Shaping a minibinder against a ParB/Sulfiredoxin domain protein

A surface of strands and loops poses a mixed chemical problem: a binder must cover oily side chains without burying nearby charges and backbone groups that lack partners. Here that surface belongs to a ParB/Sulfiredoxin domain-containing protein from the Parcubacteria group, and the binder is a helical miniprotein of 93 residues. All structures and binding effects described are computed predictions, not laboratory measurements.

Target sequence: MRNVKGELKFNSPAQEMHEPDKMVETTRIGGKIYEIDKLRSLAEKLPIRELPLDDVRDAVGEGHVYWIDRNGEPLAPFQIIHDWSVAQHNEDWKDHIDSITRANLDNPIWITKDGFVFDGIHRLTRAVIENKLTIKVKVFEEFPEAALQN

Starting binder: SSSLEAAKKALVNLLRNGPKQDPEKVKLKLIAYANALSSTSRGAQIAEILEKHPDLIKAIDPDEEDLEVALREAAKKVGVSEEDLELLIEFIR

Predicted starting complex, target first:
Amino acid sequence: MRNVKGELKFNSPAQEMHEPDKMVETTRIGGKIYEIDKLRSLAEKLPIRELPLDDVRDAVGEGHVYWIDRNGEPLAPFQIIHDWSVAQHNEDWKDHIDSITRANLDNPIWITKDGFVFDGIHRLTRAVIENKLTIKVKVFEEFPEAALQN
Amino acid sequence: SSSLEAAKKALVNLLRNGPKQDPEKVKLKLIAYANALSSTSRGAQIAEILEKHPDLIKAIDPDEEDLEVALREAAKKVGVSEEDLELLIEFIR
């Protein structure tokens, strides 16, 4: 996550939280910020592929801190996966637990050609919790300038 | 409260208290908050500013009670543009 000068650079997946009206979901890929809604028409053209879960499992492994809890503390999906029987009752994590519980695994996650999961982290988390063998994906080969934010 | 409002409050708290905290914990919080902020176009603009200036938080004077004053001084030290600084100030209000 650092450029040549040691400056912080990171990819960030879409949060996929059910938020009030006018929330615009974005993802950061290769230093550029794309709006998820602007990528949907491209996604509709992509075939659904089914990959072994192990091909994408690392995206929710230890060290991948994508979320915050209700108290503003960092929350990694792995903390929930590691002990689901306890985690599902954690009130500080409830918004993420609800999103995992409501996830629809028939809806493919979106990945880059290099394997970065940029939409569907809650779905992937659920698939890992449930010990699925495969997961549905759409692979994006390129990101059009028209999908950039603003 | 929405997750965006939680991320905003957490960012304000990080700006106020981060210079006194373990640098590795600050880094983890910054990454998590920037990820959460990127969920909206407005938040994504803020996340981009934070990415461009990873040293901003440690430049904040923890003893300055007026956060806007502290942020303006830190921004000057690390070279945050006037435009980006006004976006940050407006966002944390």
């Amino acid at each position: 996550m650092r450029n040549v000068k040691g400056e912080l650079k990171f990819n960030s997946p879409a949060q996929e939280m059910h938020e009030p009206d006018k929330m615009v979901e974005t993802t950061r890929i290769g230093g550029k910020i794309y709006e998820i809604d602007k990528l949907r028409s491209l996604a509709e053209k992509l075939p659904i592929r089914e990959l072994p879960l192990d091909d994408v499992r690392d995206a929710v492994g230890e060290g991948h801190v994508y979320w915050i809890d209700r108290n503003g503390e960092p929350l990694a999906p792995f903390q929930i996966i590691h002990d689901w029987s306890v985690a599902q009752h954690n009130e500080d994590w409830k918004d993420h637990i609800d999103s995992i519980t409501r996830a629809n695994l028939d809806n493919p996650i979106w990945i880059t050609k290099d394997g970065f999961v940029f939409d569907g982290i809650h779905r992937l988390t659920r698939a890992v919790i449930e010990n699925k063998l495969t997961i549905k994906v759409k692979v994006f080969e390129e990101f059009p300038e028209a999908a950039l934010q603003n | 409260s929405s997750s965006l409002e939680a991320a905003k409050k957490a960012l304000v708290n990080l700006l106020r208290n981060g210079p006194k905290q373990d640098p590795e914990k600050v880094k983890l919080k910054l990454i998590a908050y920037a990820n959460a902020l990127s969920s909206t176009s407005r938040g994504a603009q803020i996340a981009e500013i934070l990415e461009k200036h990873p040293d901003l938080i440690k430049a904040i004077d923890p003893d300055e009670e007026d956060l806007e004053v502290a942020l303006r001084e830190a921004a000057k030290k690390v070279g945050v543009s006037e435009e980006d600084l006004e976006l940050l100030i407006e966002f944390i209000r």

Each mutant is made from the working design, the best binder so far, and compared with it. The first working design is the starting binder, which cannot be placed reliably on the target.

The first mutant, Ala7→Leu in helix 1, is predicted to bind more weakly. Leucine offers more nonpolar surface, but neither version has a dependable position on the target, so contacts cannot explain the result.

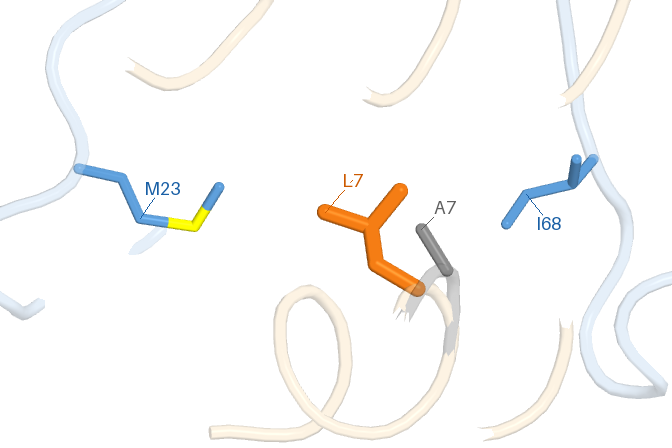
Ala7→Leu near target Met23 and Ile68, with the old side chain gray, the new one orange and target residues blue. Only one of the repeated predictions is pictured each time, with dashes for its possible hydrogen bonds; a bond that most other predictions lack is treated as absent in the text.

With Ala44→Tyr in helix 3, predicted affinity falls. Replacing a methyl group with an aromatic side chain leaves the binder's placement uncertain.

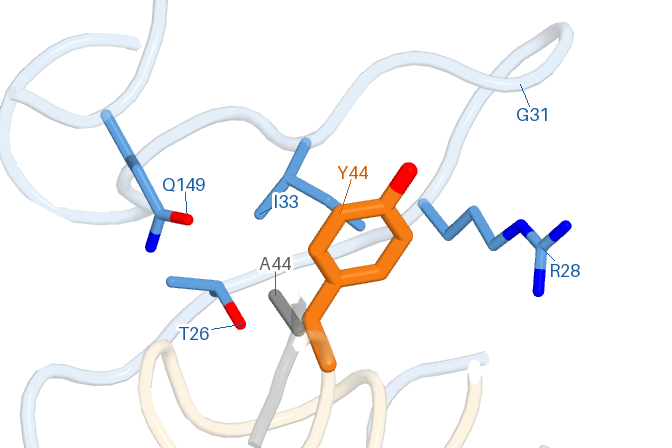
Ala44→Tyr with target Arg28, Ile33 and Gln149.

Ser39→Ile in helix 2 has a negative predicted effect. A small hydroxyl side chain gives way to a branched hydrocarbon, and there is still no trustworthy interface to interpret.

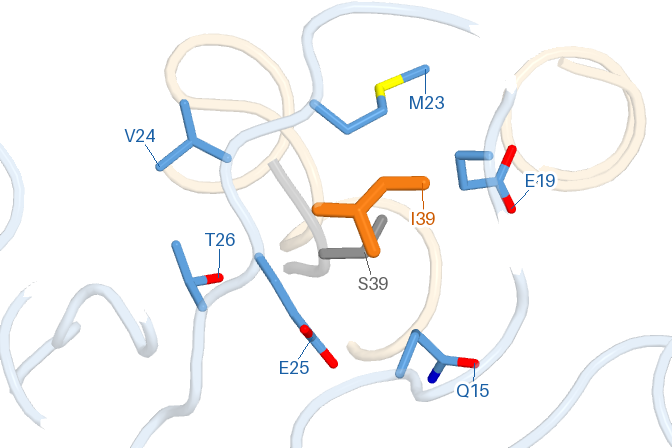
Ser39→Ile with target Gln15, Val24 and Thr26.

Pairing Lys27→Arg with Ser39→Ala, both in helix 2, is predicted to be damaging. One keeps a positive charge and the other removes a hydroxyl, but the complex stays ill defined. The starting binder remains the working design.

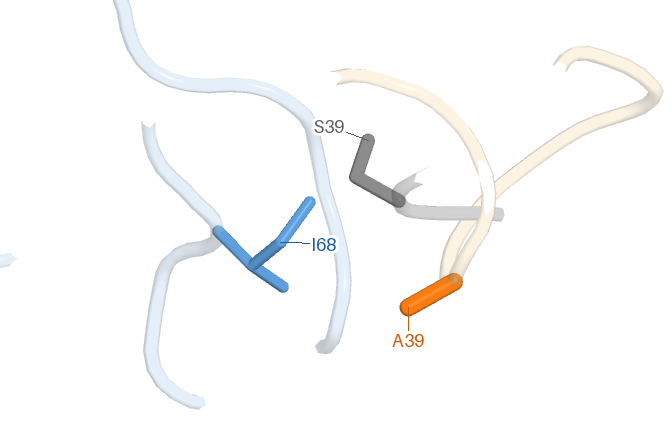
Ser39→Ala with target Ile68, the old binder laid onto the new pose.

The next mutant combines Leu4→Val, Ala6→Ile and Leu15→Phe in helix 1, and is predicted to bind far more tightly. A defined complex emerges, with Ile6 resting against target Ile68 and Arg70. Isoleucine plausibly reaches nonpolar surface that alanine cannot, including the hydrocarbon stem of the arginine. Val4 and Phe15 make no consistent target contact but could influence the binder's fold, so the credit cannot be divided. All three enter the working design.

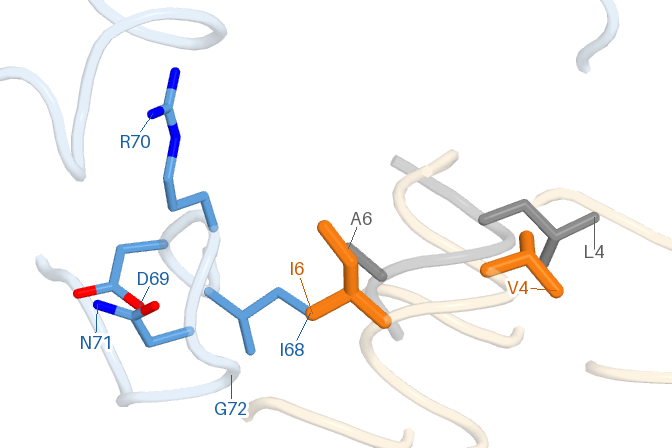
Ala6→Ile and Leu4→Val with target Ile68 and Arg70.

When Ile6→Leu is joined by Ile31→Ala in helix 2 and Glu51→Met in helix 3, the modelled interface deteriorates. Leu6 keeps target Arg70 but loses Ile68. Ile31 had covered target Leu8 and Phe10, whereas alanine only grazes target Val65. Met51 reaches that hydrophobic pair but gives up the glutamate's salt bridge to target Arg28. Lost packing and lost charge pairing may both contribute.

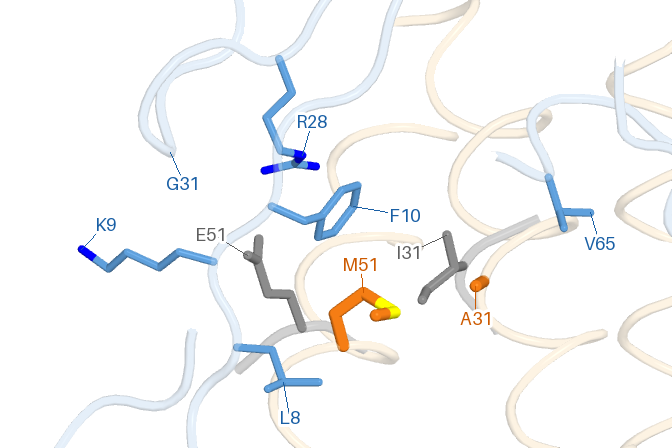
Glu51→Met and Ile31→Ala with target Leu8, Phe10 and Arg28.

Combining Ile6→Tyr, Ala32→Leu in helix 2 and Glu51→Tyr leaves predicted affinity about the same. Tyr6 hydrogen-bonds to target Arg70 but leaves Ile68. Leu32 extends beyond target Pro74 to Val65, Tyr66 and Ile68, while Tyr51 lies against target Arg28 and Ile33 without a salt bridge. The binder shifts, pairing its Lys29 with target Glu73 and losing packing at its own Ala34, Ala36 and Ser39. Gains and losses seem to cancel, and the changes are not kept.

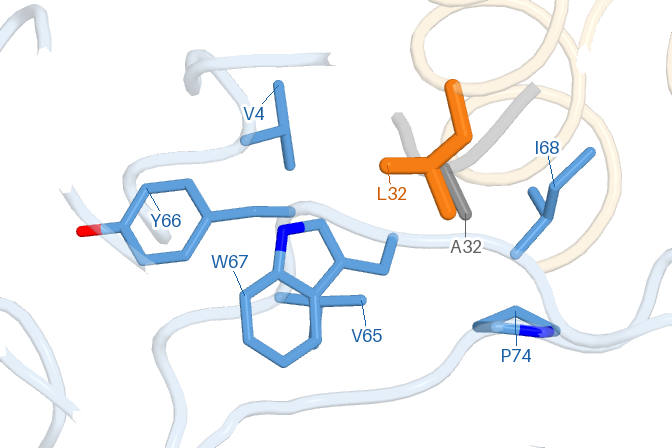
Ala32→Leu with target Val65, Tyr66, Ile68 and Pro74.

Gln45→Lys in helix 3, together with Val80→Ile in a loop, is predicted to be advantageous. Neither original residue held a steady target contact, and now Lys45 only brushes target Gln149 and Asn150. Elsewhere, binder Ser3 gains a hydrogen bond to target Glu19, and binder Asn35 gains one to the backbone of target Val65, while some other contacts disappear. The benefit may be indirect and cannot be assigned to either change. Both are carried forward.

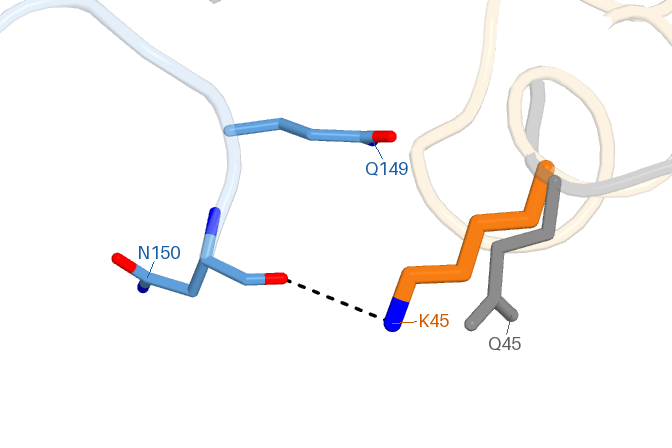
Gln45→Lys with target Gln149 and Asn150.

For Ile6→Glu, Tyr33→Leu in helix 2 and Leu56→Glu in helix 4, predicted affinity falls sharply. Position 6 trades packing against target Ile68 and Arg70 for a negative charge near target Asp95, which probably repels it. Leu33 scarcely reaches target Ile68 and cannot replace the tyrosine's hydrogen bond to the backbone of target Gly72. Position 56 stays off the interface, though a charge there might disturb the fold.

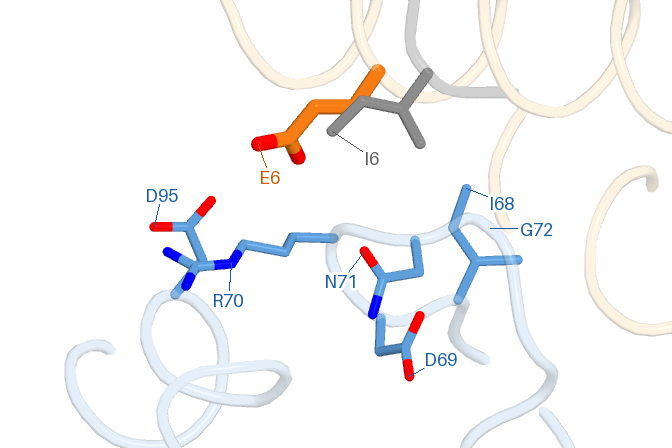
Ile6→Glu with target Ile68, Arg70 and Asp95.

The single change Leu28→Gln in helix 2 has a strongly negative predicted effect. Leucine had nestled against target Val65, while glutamine finds no lasting partner, and binder Asn35 loses a hydrogen bond to target Ser12. Since leucine and glutamine are similar in size, this position appears to need hydrophobic character.

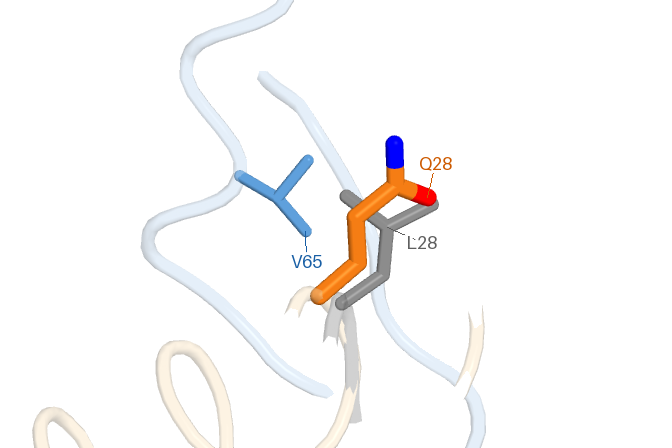
Leu28→Gln with target Val65.

A mutant carrying Lys29→Phe and Ala36→Thr in helix 2, plus Ser41→Arg in helix 3, is predicted to bind much more weakly. The original residues touched target Pro74, Ile68 and Gln149, respectively, but now the binder has no reliable placement. Every replacement is bulkier, so crowding is possible, although no single culprit can be identified.

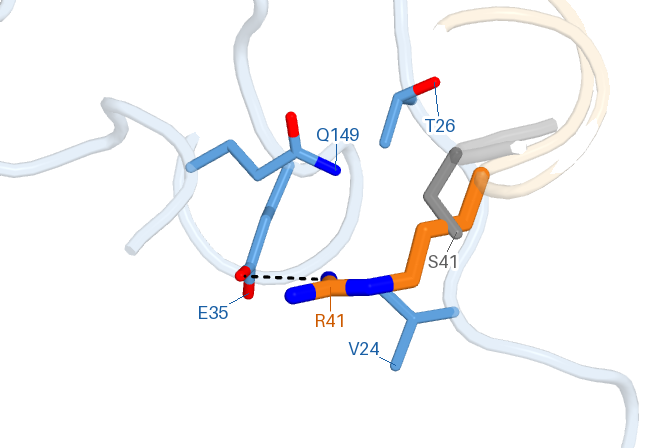
Ser41→Arg with target Val24, Thr26 and Gln149.

With Ala44→Arg and Glu48→Gln in helix 3, the modelled interface deteriorates greatly. Arg44 still touches target Ile33 and adds a hydrogen bond to target Gln149, but loses the bond that alanine's backbone made to target Arg28. Gln48 remains as peripheral as the glutamate was. Meanwhile binder Asn35 lets go of target Val65 and Tyr66, suggesting that a new local bond can come at the cost of the wider fit.

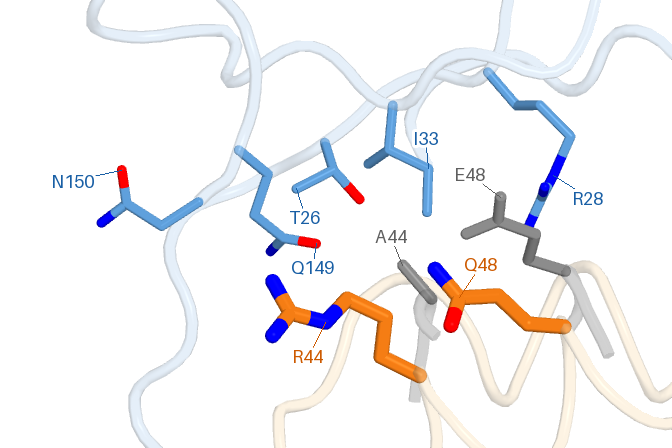
Ala44→Arg and Glu48→Gln with target Arg28, Ile33 and Gln149.

Ala44→Gly is predicted to be tolerated, with essentially no change. Removing the methyl group ends the contact with target Ile33, while the backbone hydrogen bond to target Arg28 survives. That side-chain contact therefore seems to contribute little. The working design keeps alanine.

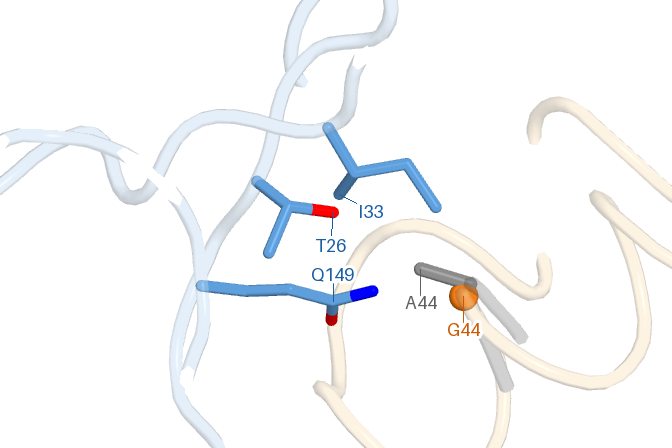
Ala44→Gly with target Thr26, Ile33 and Gln149.

Ala36→Leu is predicted to be severely damaging. Leucine retains the contact with target Ile68 and adds target Gln15, yet binder Ala44 loses its backbone bond to target Arg28. The larger side chain may act as a wedge, touching more locally while unseating the next helix.

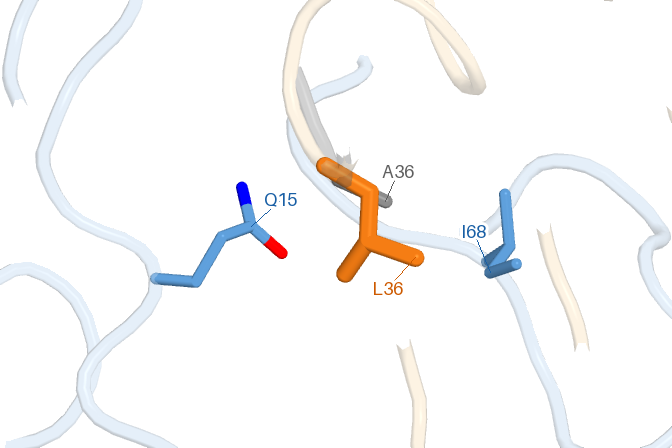
Ala36→Leu with target Gln15 and Ile68.

When Ala36→Gln accompanies Lys45→Met, predicted affinity falls steeply. Gln36 still meets target Ile68, Met45 loses lysine's light touch on the end of the target chain, and the Ala44 backbone bond again disappears. Although the changes are not separated here, the resemblance to the leucine mutant suggests that position 36 has little room for extra bulk, polar or oily.

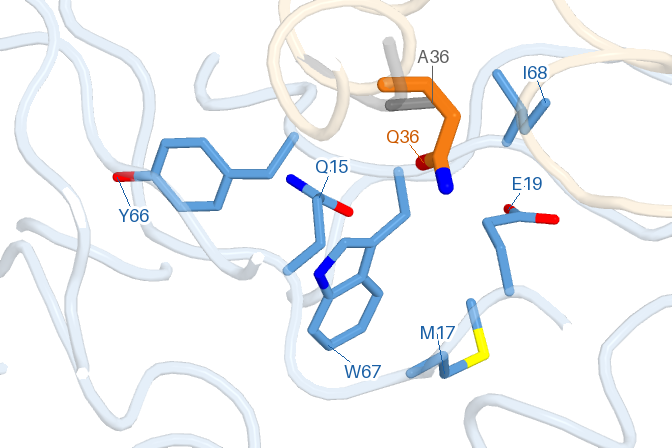
Ala36→Gln with target Gln15, Tyr66 and Ile68.

For Lys29→Asn with Ser39→Leu, the predicted effect is strongly negative. Lys29 had leaned on target Pro74, and Ser39 had touched target Gln15 while pairing backbone to backbone with target Glu25. No dependable complex remains. Leucine might obstruct that close backbone approach, but shortening the lysine could also matter.

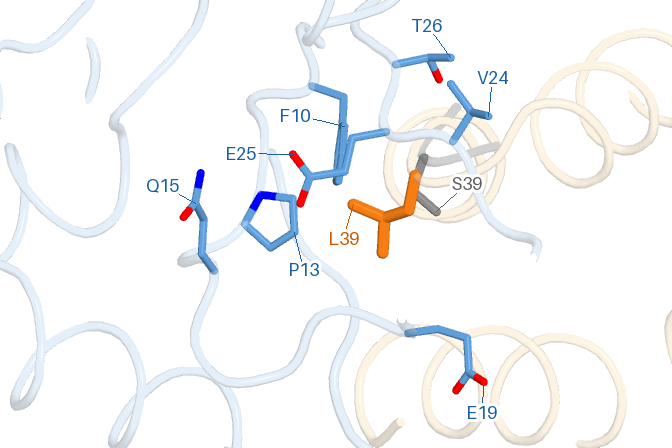
Ser39→Leu with target Gln15, Glu25 and Thr26.

Ala32→His and Tyr33→Trp, combined with the loop change Thr40→Glu, give a mutant predicted to bind far more weakly. Previously Ala32 met target Pro74, Tyr33 engaged target Ile68 and Gly72, and Thr40 lay against target Met23 with a backbone bond to target Val24. The mutant's placement is uncertain, so blaming the added bulk or the new charge would be guesswork.

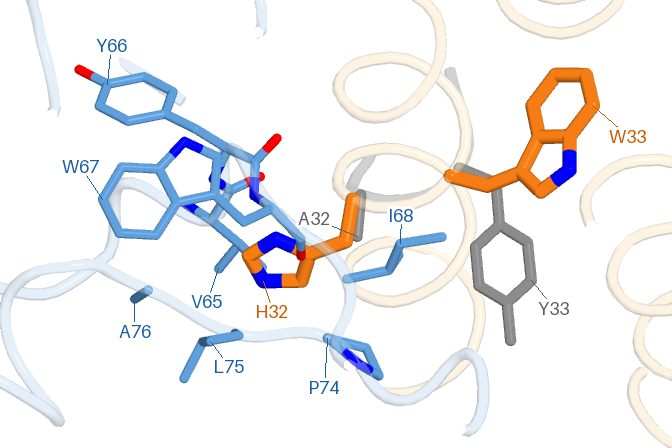
Ala32→His and Tyr33→Trp with target Ile68 and Pro74, the mutant laid onto the earlier design's pose.

With Glu48→Asn, predicted affinity rises greatly. Glutamate only skimmed target Arg28 and Ile33, whereas asparagine hydrogen-bonds to that arginine and sits against target Gly31, bonding to its backbone too. A short, neutral amide can both donate and accept hydrogen bonds, which seems to suit this spot. Glutamine made no such bonds, perhaps because of its length or the accompanying Arg44. Elsewhere, binder Leu28 gains target Leu8 and binder Asn35 gains a bond to the backbone of target Lys9, while a few other hydrogen bonds lapse. The change is kept.

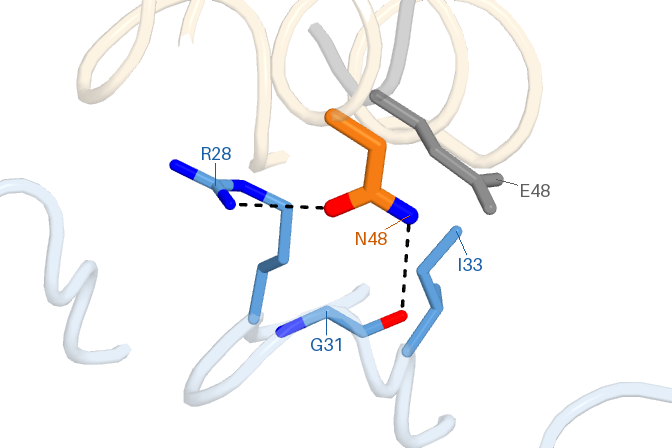
Glu48→Asn with target Arg28, Gly31 and Ile33.

This mutant is the best design overall. It carries Leu4→Val, Ala6→Ile, Leu15→Phe, Gln45→Lys, Glu48→Asn and Val80→Ile, has a confidently modelled interface, and is predicted to bind far more tightly than the starting binder.

Final binder: SSSVEIAKKALVNLFRNGPKQDPEKVKLKLIAYANALSSTSRGAKIANILEKHPDLIKAIDPDEEDLEVALREAAKKVGISEEDLELLIEFIR

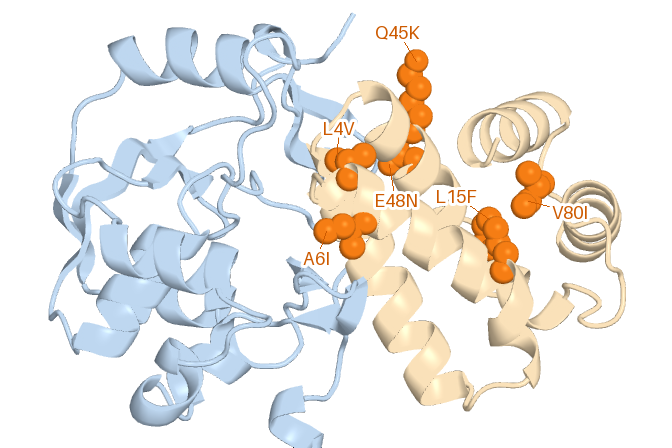
The final complex, with the target pale blue, the binder pale orange and side chains that differ from the start as orange spheres.

For this target, the predictions favor an interface centered on binder helix 2, with hydrophobic Leu28 and Ile31 together covering target Leu8, Phe10, Val65 and Pro74. Nonpolar Ile6, aromatic Tyr33 and small Ala36 surround target Ile68. Compact polar residues supply the hydrogen bonds: Asn35 reaches backbone groups in the target's loops, and binder residues 38 to 40 bond through their backbone to target Thr26. Target Arg28 is met by binder Ser38, a short amide at position 48 and an acid at 51, although one combination lost that salt bridge at no net cost.

The predictions argue most directly against a polar residue at binder position 28 and added bulk at 36. With less certainty, since other changes or unreliable placements cloud the evidence, they also discourage an acid at 6, trimming Ile31 or Tyr33, and large side chains at 39 or 44.